# Substitutions at a nanobody's interface with YafP

The target is YafP, a putative bacterial N-acetyltransferase: MHEKNQIEIRSATVADYDALADVMFDAVRHGPSAYTEEQRQAWVPQPRRGVDWVERLSSQSIFVAANSSEVVGFMSLAEAGYIDFAYIRPSAQGTGVFRRLYESIEKLSQQNGETRLWVHASLMAQPAFAAMGFAIKKKEVVQIGEQSLDRFEMEKRIGIH

The starting binder is a nanobody (VHH): QVQLQESGGGLVQAGGSLRLSCAASGSLSDIYFVGWYRQAPGKEREQVAGILRNGIEAYADSVKGRFTISRDNDTVYLQMNSLKPEDTAVYYCAARSKPSGRPYPELDYWGQGTQVTVSS

Structure prediction before any mutation:
Amino acid sequence: MHEKNQIEIRSATVADYDALADVMFDAVRHGPSAYTEEQRQAWVPQPRRGVDWVERLSSQSIFVAANSSEVVGFMSLAEAGYIDFAYIRPSAQGTGVFRRLYESIEKLSQQNGETRLWVHASLMAQPAFAAMGFAIKKKEVVQIGEQSLDRFEMEKRIGIH
Amino acid sequence: QVQLQESGGGLVQAGGSLRLSCAASGSLSDIYFVGWYRQAPGKEREQVAGILRNGIEAYADSVKGRFTISRDNDTVYLQMNSLKPEDTAVYYCAARSKPSGRPYPELDYWGQGTQVTVSS
């Protein structure tokens, strides 16, 4: 109800990485979804942990949305303007957190000299990226085990000229 | 090219310790990540521990507090304390020369593995 006033945006540290995986798991498995339970299970069967998760995240710039109790969202920027992860707990969706995270990513990207941001958005994330000015460039199907998941490659030009 | 060779495996009683070594035939200075993985009979290979070029260490939950990864020049070590029968597996050293930032290839280099057996 009033969590917007309690939520702060900050850079992540390695100590946050387990909480980011929990946010991703919560968003994918417990949130509203256009995917079936079987598709969601195949996508994120459990919260990511350990060596491969740390390796994946440690080269990226990551912003977190957190209140005094927990991390409720995060967004990450990899090389070449690629947004690798963007997840918000269902309890914090629709409260402006996505926009606040995205604004931090865009600002950093501009400081890095990027002129383009791009992402592979799930069916649920596509409207949020569209609201930030991203356009669909390609519809695609990703195979995970025996499941097929629709998603979109989307992009946004930043720093025109 | 980097070639990796594990050593230090063996048979040990539960509660004991072993130290695994992963020696590189080339320089590890250009290697972004070195990790230890293990595979028990009938199970999938799983991550154990890793160390990045900048010194960040990572551990699987099942080994936190018991195992320590470290690097000295072109050798990476895995100190395994308080060993349990569940730690019985073939342990592999693996390395990656570039960060994974997209869904791109598996680890670039793999050792042949060393057997660790923990008896009760």

The site centres on a helix of the target carrying V51, D52, V54, E55, R56 and S58, with loop residues R49 and G50 just before it and helical V14 and D18 alongside. At the start, the binder's CDR1 and CDR3 meet around target E55, CDR2 lies against the valines, and framework residues Y37 and Q47 hydrogen-bond near the beginning of the helix.

Numbering is sequential along each chain and follows no antibody scheme. All structures and outcomes here are computed, not measured. Each design is made from, and compared with, the best one so far, called the reference.

## Y32G+G50L

Binder Y32 rests on target E55 and hydrogen-bonds to S58, while binder G50 just grazes target V51. Per the model, binding after Y32G+G50L moves downward, so the starting design remains the reference. The variant cannot be placed reliably. Losing the ring or crowding the valine could each be responsible.

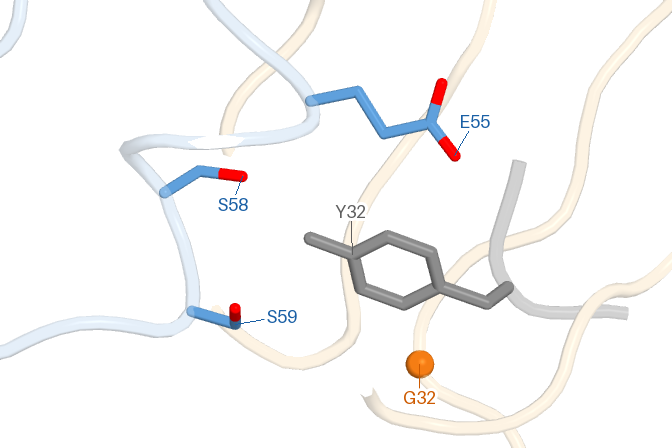
Y32G beside target E55, S58 and S59, with the old side chain gray, the new one orange and target residues blue. The close-ups each come from a single predicted structure, whose polar contacts are dashed; a bond that most other predictions lack is treated as absent in the text.

## Y32W+P99L

This design enlarges the same tyrosine and replaces binder P99, which lies against target S59. The pair is predicted to reduce affinity and is set aside. With no dependable pose, we cannot tell whether the bulkier ring or the loss of proline's rigidity matters more.

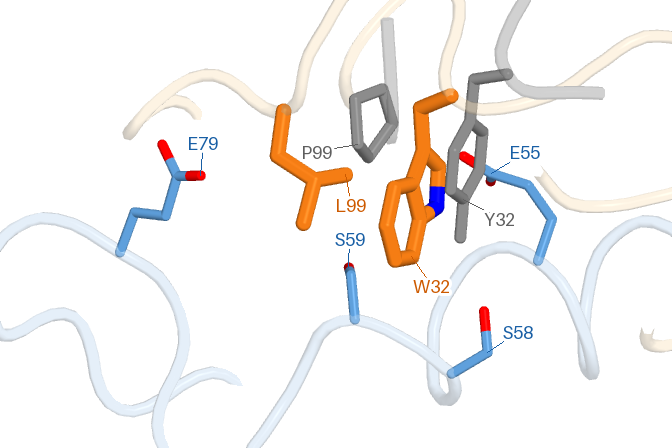
Y32W+P99L with target E55, S58, S59 and E79.

## A58V

Binder A58, in CDR2, sets its methyl group against target V51 and V54. Modelling suggests that with A58V the binder loses affinity, and the reference stands. No convincing pose emerges. Valine suits these neighbours chemically, so the likely problem is too little room for a branched side chain.

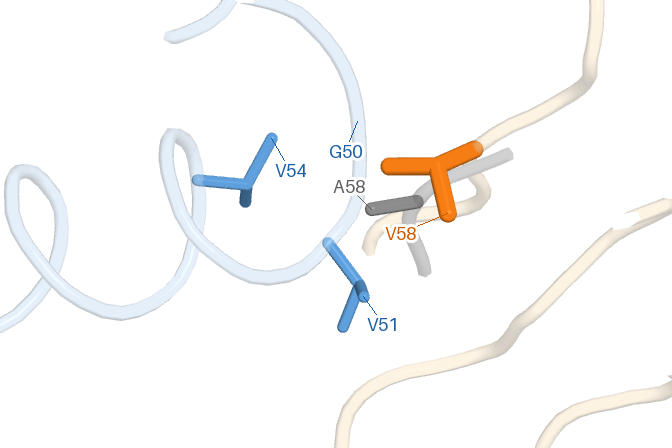
A58V with target G50, V51 and V54.

## I56L+P103G

Binder I56, in CDR2, touches target V14, while P103 in CDR3 has no lasting contact. I56L+P103G greatly improves predicted binding and becomes the reference.

L56 now reaches both V14 and V54 of the target, and G103 has no steady partner. Moving the branch point outward plausibly lets leucine span the two valines, though a freer CDR3 backbone may also contribute.

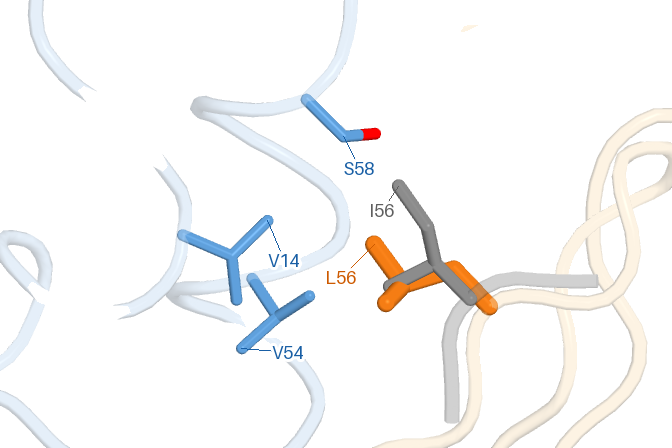
I56L with target V14, V54 and S58.

## Y32H

In this reference, binder Y32 leans on target E55 and S59 and hydrogen-bonds to S58 and the E55 backbone. The Y32H variant is a keeper, predicted to bind better, and is the new reference.

H32 gives up both serines and concentrates on target E55, with packing and a hydrogen bond. A compact polar ring seems better placed to engage this glutamate.

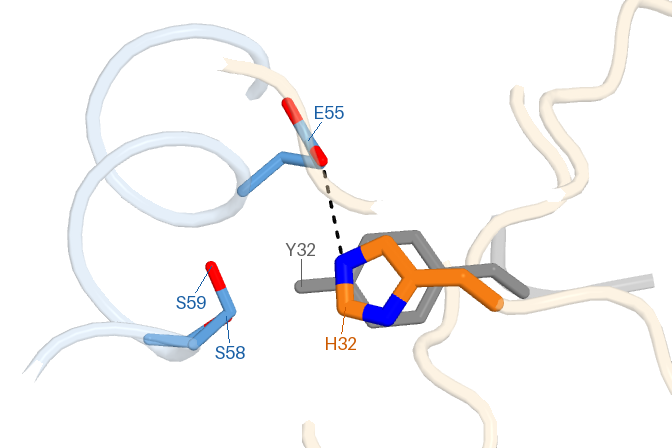
Y32H with target E55, S58 and S59.

## S100A+P105S

In CDR3, binder S100 hydrogen-bonds to target E55 through both backbone and hydroxyl, and P105 makes no persistent contact. The S100A+P105S complex is computed to be far less tight than the reference, and neither substitution is kept. Its pose is uncertain. Alanine removes the hydroxyl, but losing the proline could also unsettle the loop.

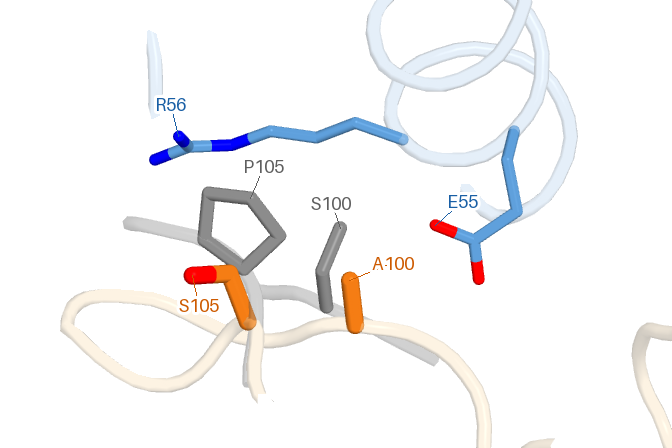
S100A+P105S with target E55 and R56.

## L52H+R96H+G103Q

Binder L52 lies against target E55, and binder R96 forms a salt bridge with it. Binder G103 skims target R56 and D84. After L52H+R96H+G103Q, modelled binding moves sharply downward, leaving the reference in place.

No trustworthy pose results. Histidine is mostly uncharged and a poor stand-in for arginine, and disturbing two partners of E55 is probably costly, although the three effects cannot be separated.

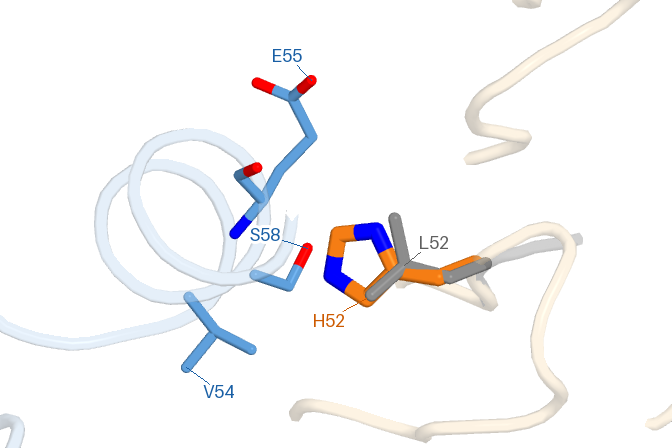
L52H, laid onto the earlier design's pose, with target V54, E55 and S58.

## F33L+A58G+Y104G

All three side chains shrink. Binder F33 covers target V51 and E55, binder A58 meets V51 and V54, and binder Y104 brushes R56. The combination is predicted to enhance affinity and becomes the reference.

The pose shifts. L33 keeps target V51, G58 lightly touches target G50, V51 and V54, and G104 has no steady contact. Binder Y59 gains a backbone-to-backbone hydrogen bond with target G50, and binder L52 reaches V51. Binder Q47 trades its bonds to the backbone of target R49 and D52 for one to the D52 side chain, which binder Y37 releases. Less bulk may let the binder settle differently, but no single substitution can take the credit.

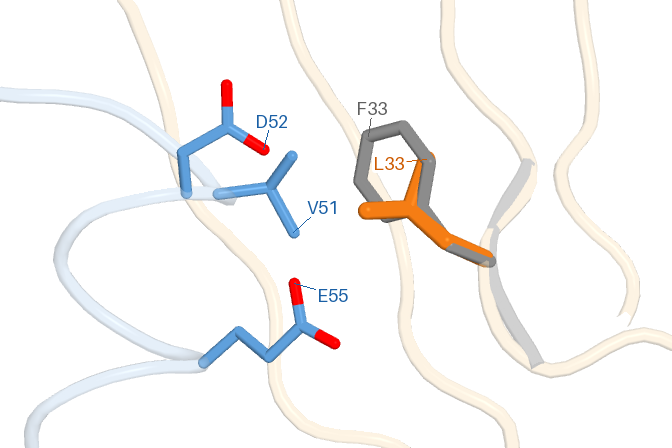
F33L with target V51, D52 and E55, the old binder laid onto the new pose.

## E57T

Binder E57, in CDR2, only grazes target V54. Modelling suggests that with E57T the binder retains about the same affinity, so the reference keeps E57. Threonine touches the valine just as lightly, which fits a peripheral position. A salt bridge appears between binder R96 and target D52 without evident benefit.

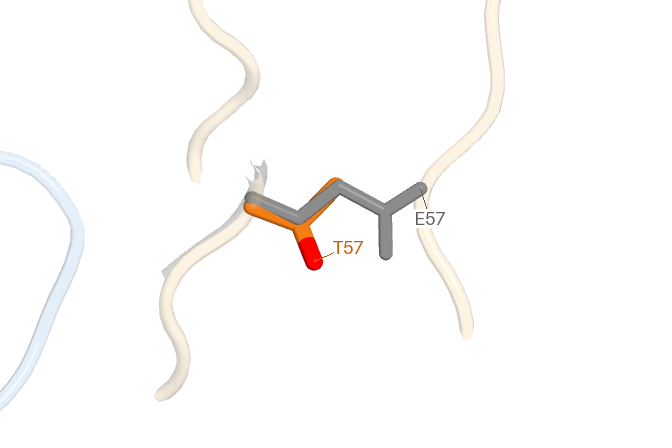
E57T, with no target residue close enough to draw.

## L33N+L56W

Binder L33 sits on target V51, and binder L56 spans V14 and V54. L33N+L56W greatly weakens predicted binding and is discarded. The model finds no reliable placement. Asparagine may be too short and polar to cover a valine, and tryptophan too large for the leucine's place.

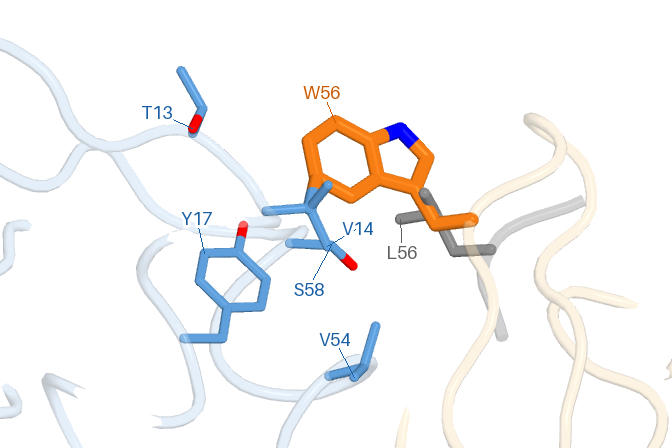
L56W with target T13, V14, Y17, V54 and S58.

## G50I+L52D

Binder G50 is just within reach of target V51, and binder L52 rests on V51 and E55. The G50I+L52D variant is one to drop, predicted to bind far worse. Its pose is unresolved, but in the reference geometry aspartate would bring negative charge up to target E55, and isoleucine could crowd V51.

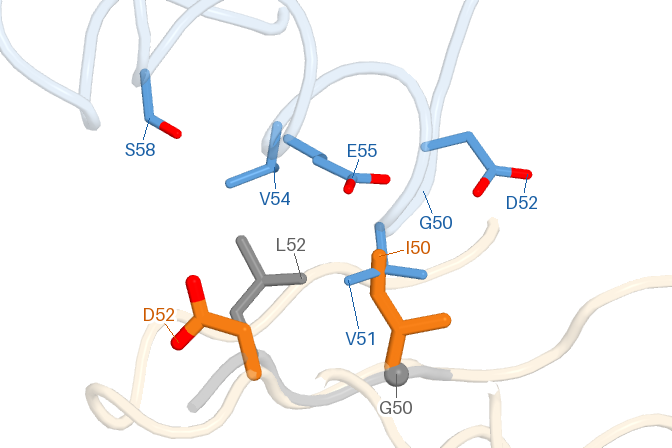
G50I+L52D, laid onto the earlier design's pose, with target V51, D52, V54 and E55.

## L33F+E57I

Phenylalanine returns in place of binder L33, on target V51, and isoleucine replaces binder E57, at the edge of V54. This complex is computed to be much less tight than the reference, which stays.

The binder adopts a different pose, with F33 against target D52 and I57 lacking a stable contact. The ring may no longer suit a binder carrying G58 and G104, or isoleucine may disturb CDR2.

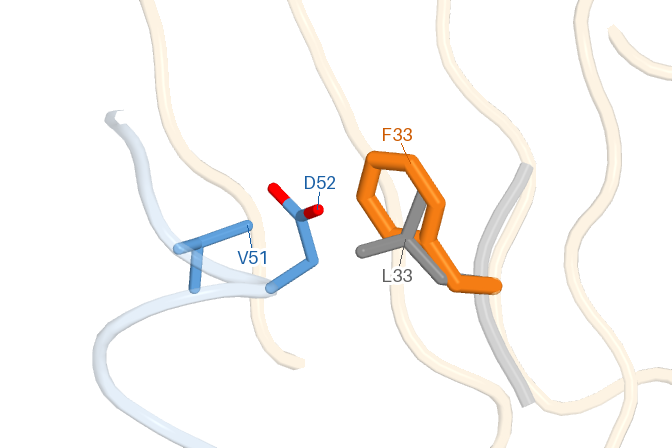
L33F with target V51 and D52, the old binder laid onto the new pose.

## L33K+G101P

Binder L33 contacts target V51, while G101 in CDR3 has no regular partner. Per the model, binding after L33K+G101P moves upward, and both substitutions enter the reference.

K33 lies along target V51 and E55 and forms salt bridges with D52 and E55. Lysine seems well matched here, offering a hydrocarbon stem to the valine and a charged tip to the acids. Meanwhile binder Q47 loses its hydrogen bond to D52, and target E55 loses the R96 salt bridge and the S100 side-chain bond. P101 makes no steady contact but could help by stiffening the loop.

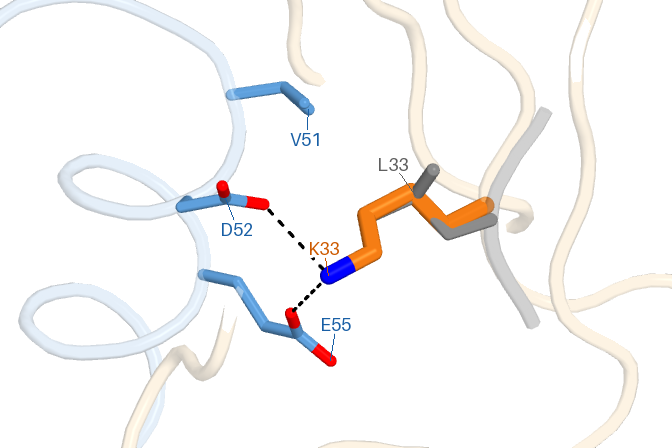
L33K with target V51, D52 and E55.

## G50D

Binder G50, in marginal contact with target V51, now changes alone. G50D is predicted to reduce affinity severely and is not kept. There is no dependable pose. Aspartate adds both bulk and negative charge near an acidic helix, and either could interfere.

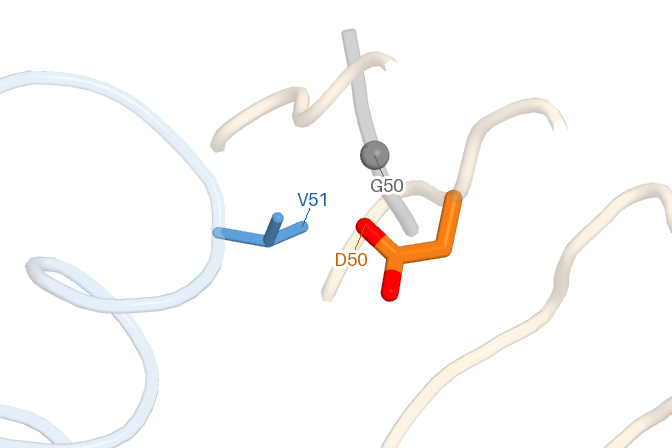
Binder G50D with target V51.

## G50L

The same binder glycine beside target V51 becomes leucine. Modelling suggests a large loss of affinity, so glycine stays. Again the binder cannot be placed with confidence. Since a hydrophobic residue and an acidic one both fare badly, lack of space is the simplest explanation.

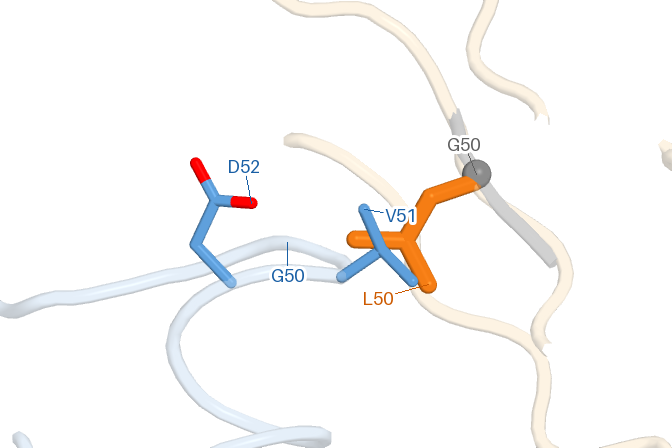
Binder G50L, laid onto the earlier design's pose, with target G50, V51 and D52.

## G58Q+R102Q+G103N

Binder G58 skims target G50, V51 and V54. In CDR3, the R102 backbone hydrogen-bonds to target R56, and G103 brushes target D52, E55 and R56. G58Q+R102Q+G103N greatly weakens predicted binding, and the reference holds.

The pose is undetermined. Crowding at binder position 58 would agree with A58V, though the CDR3 changes may add to the loss.

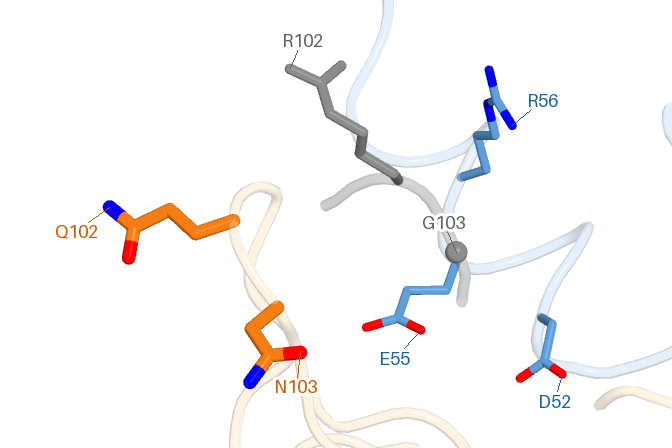
R102Q+G103N, laid onto the earlier design's pose, with target D52, E55 and R56.

## L56I+R102L

Binder L56 bridges target V14 and V54, and binder R102 uses its backbone to hold target R56. The L56I+R102L variant is predicted to bind far worse and is dropped.

I56 still touches both valines, L102 keeps the backbone bond, and binder Q47 gains contact with target G50. The contacts do not explain this result. Isoleucine's shape or the loss of positive charge near an acidic surface might matter.

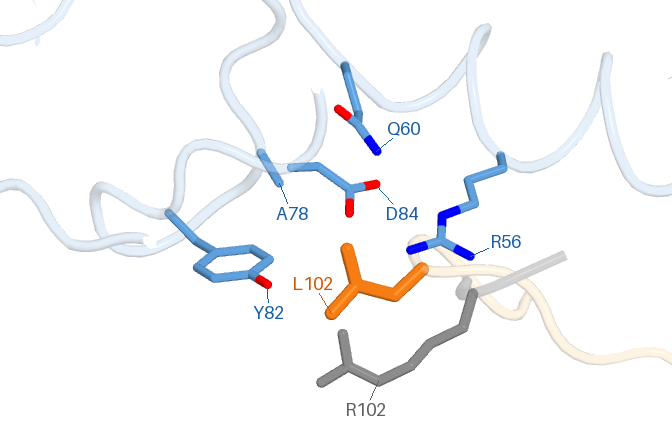
R102L with target R56, Q60, A78, Y82 and D84.

## K33D+G58R+P101D

Binder K33 covers target V51 and pairs with D52 and E55. Binder G58 lightly meets target G50, V51 and V54, and binder P101 has no stable contact. The K33D+G58R+P101D complex is expected to be far less tight than the reference and is rejected.

No credible pose is found. Aspartate at 33 would probably turn attraction into repulsion, and arginine at 58 would need room that seems unavailable.

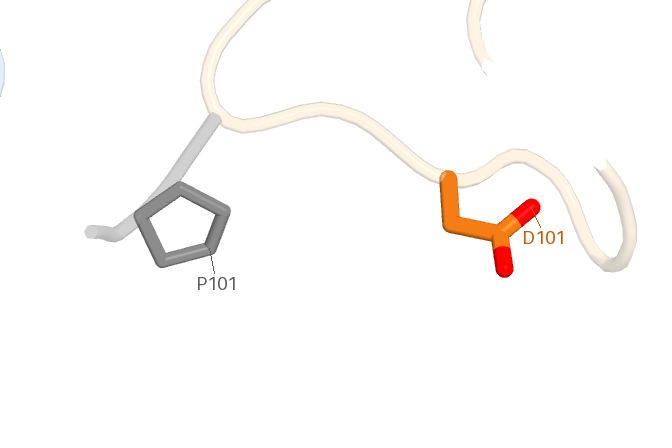
P101D, laid onto the earlier design's pose, with no target residue close enough to draw.

## The resulting binder and what YafP wants

The best design is the reference established by L33K+G101P. Relative to the start it carries Y32H+F33K+I56L+A58G+G101P+P103G+Y104G, and it is predicted to bind far better, with a confidently modelled interface.

Its sequence is: QVQLQESGGGLVQAGGSLRLSCAASGSLSDIHKVGWYRQAPGKEREQVAGILRNGLEGYADSVKGRFTISRDNDTVYLQMNSLKPEDTAVYYCAARSKPSPRGGPELDYWGQGTQVTVSS

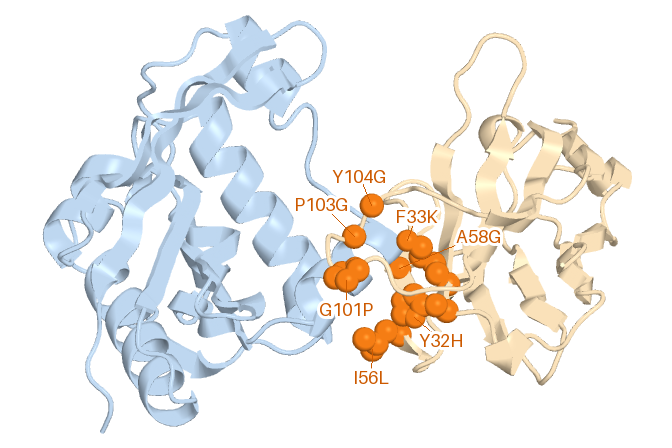
The whole final complex, with the target pale blue, the binder pale orange and side chains that differ from the start as orange spheres.

The predictions favor a binder that answers the target's acids and valines together. At target D52 and E55, they favor lysine at binder position 33, supported at E55 by a compact hydrogen-bonding histidine at 32 and the S100 backbone. Over target V14, V51 and V54, they favor medium-sized hydrophobic side chains, namely leucines at binder positions 52 and 56. Binder positions 50 and 58 do best very small, and both end as glycine.

Around this core, binder Q47 and Y59 hydrogen-bond to the target backbone at V51 and G50, and the binder R102 backbone holds target R56. Binder D61 and K64 form salt bridges with target R49 and D18 respectively, although D61 also sits near the like charge of D18. Of these peripheral binder residues, only R102 is varied here.

The predictions argue most directly against added bulk at binder positions 50 and 58. They also disfavor designs with an acid at 33 or 52, tryptophan at 32 or 56, or a replacement for R96, S100 or R102, though that evidence comes only from combined substitutions.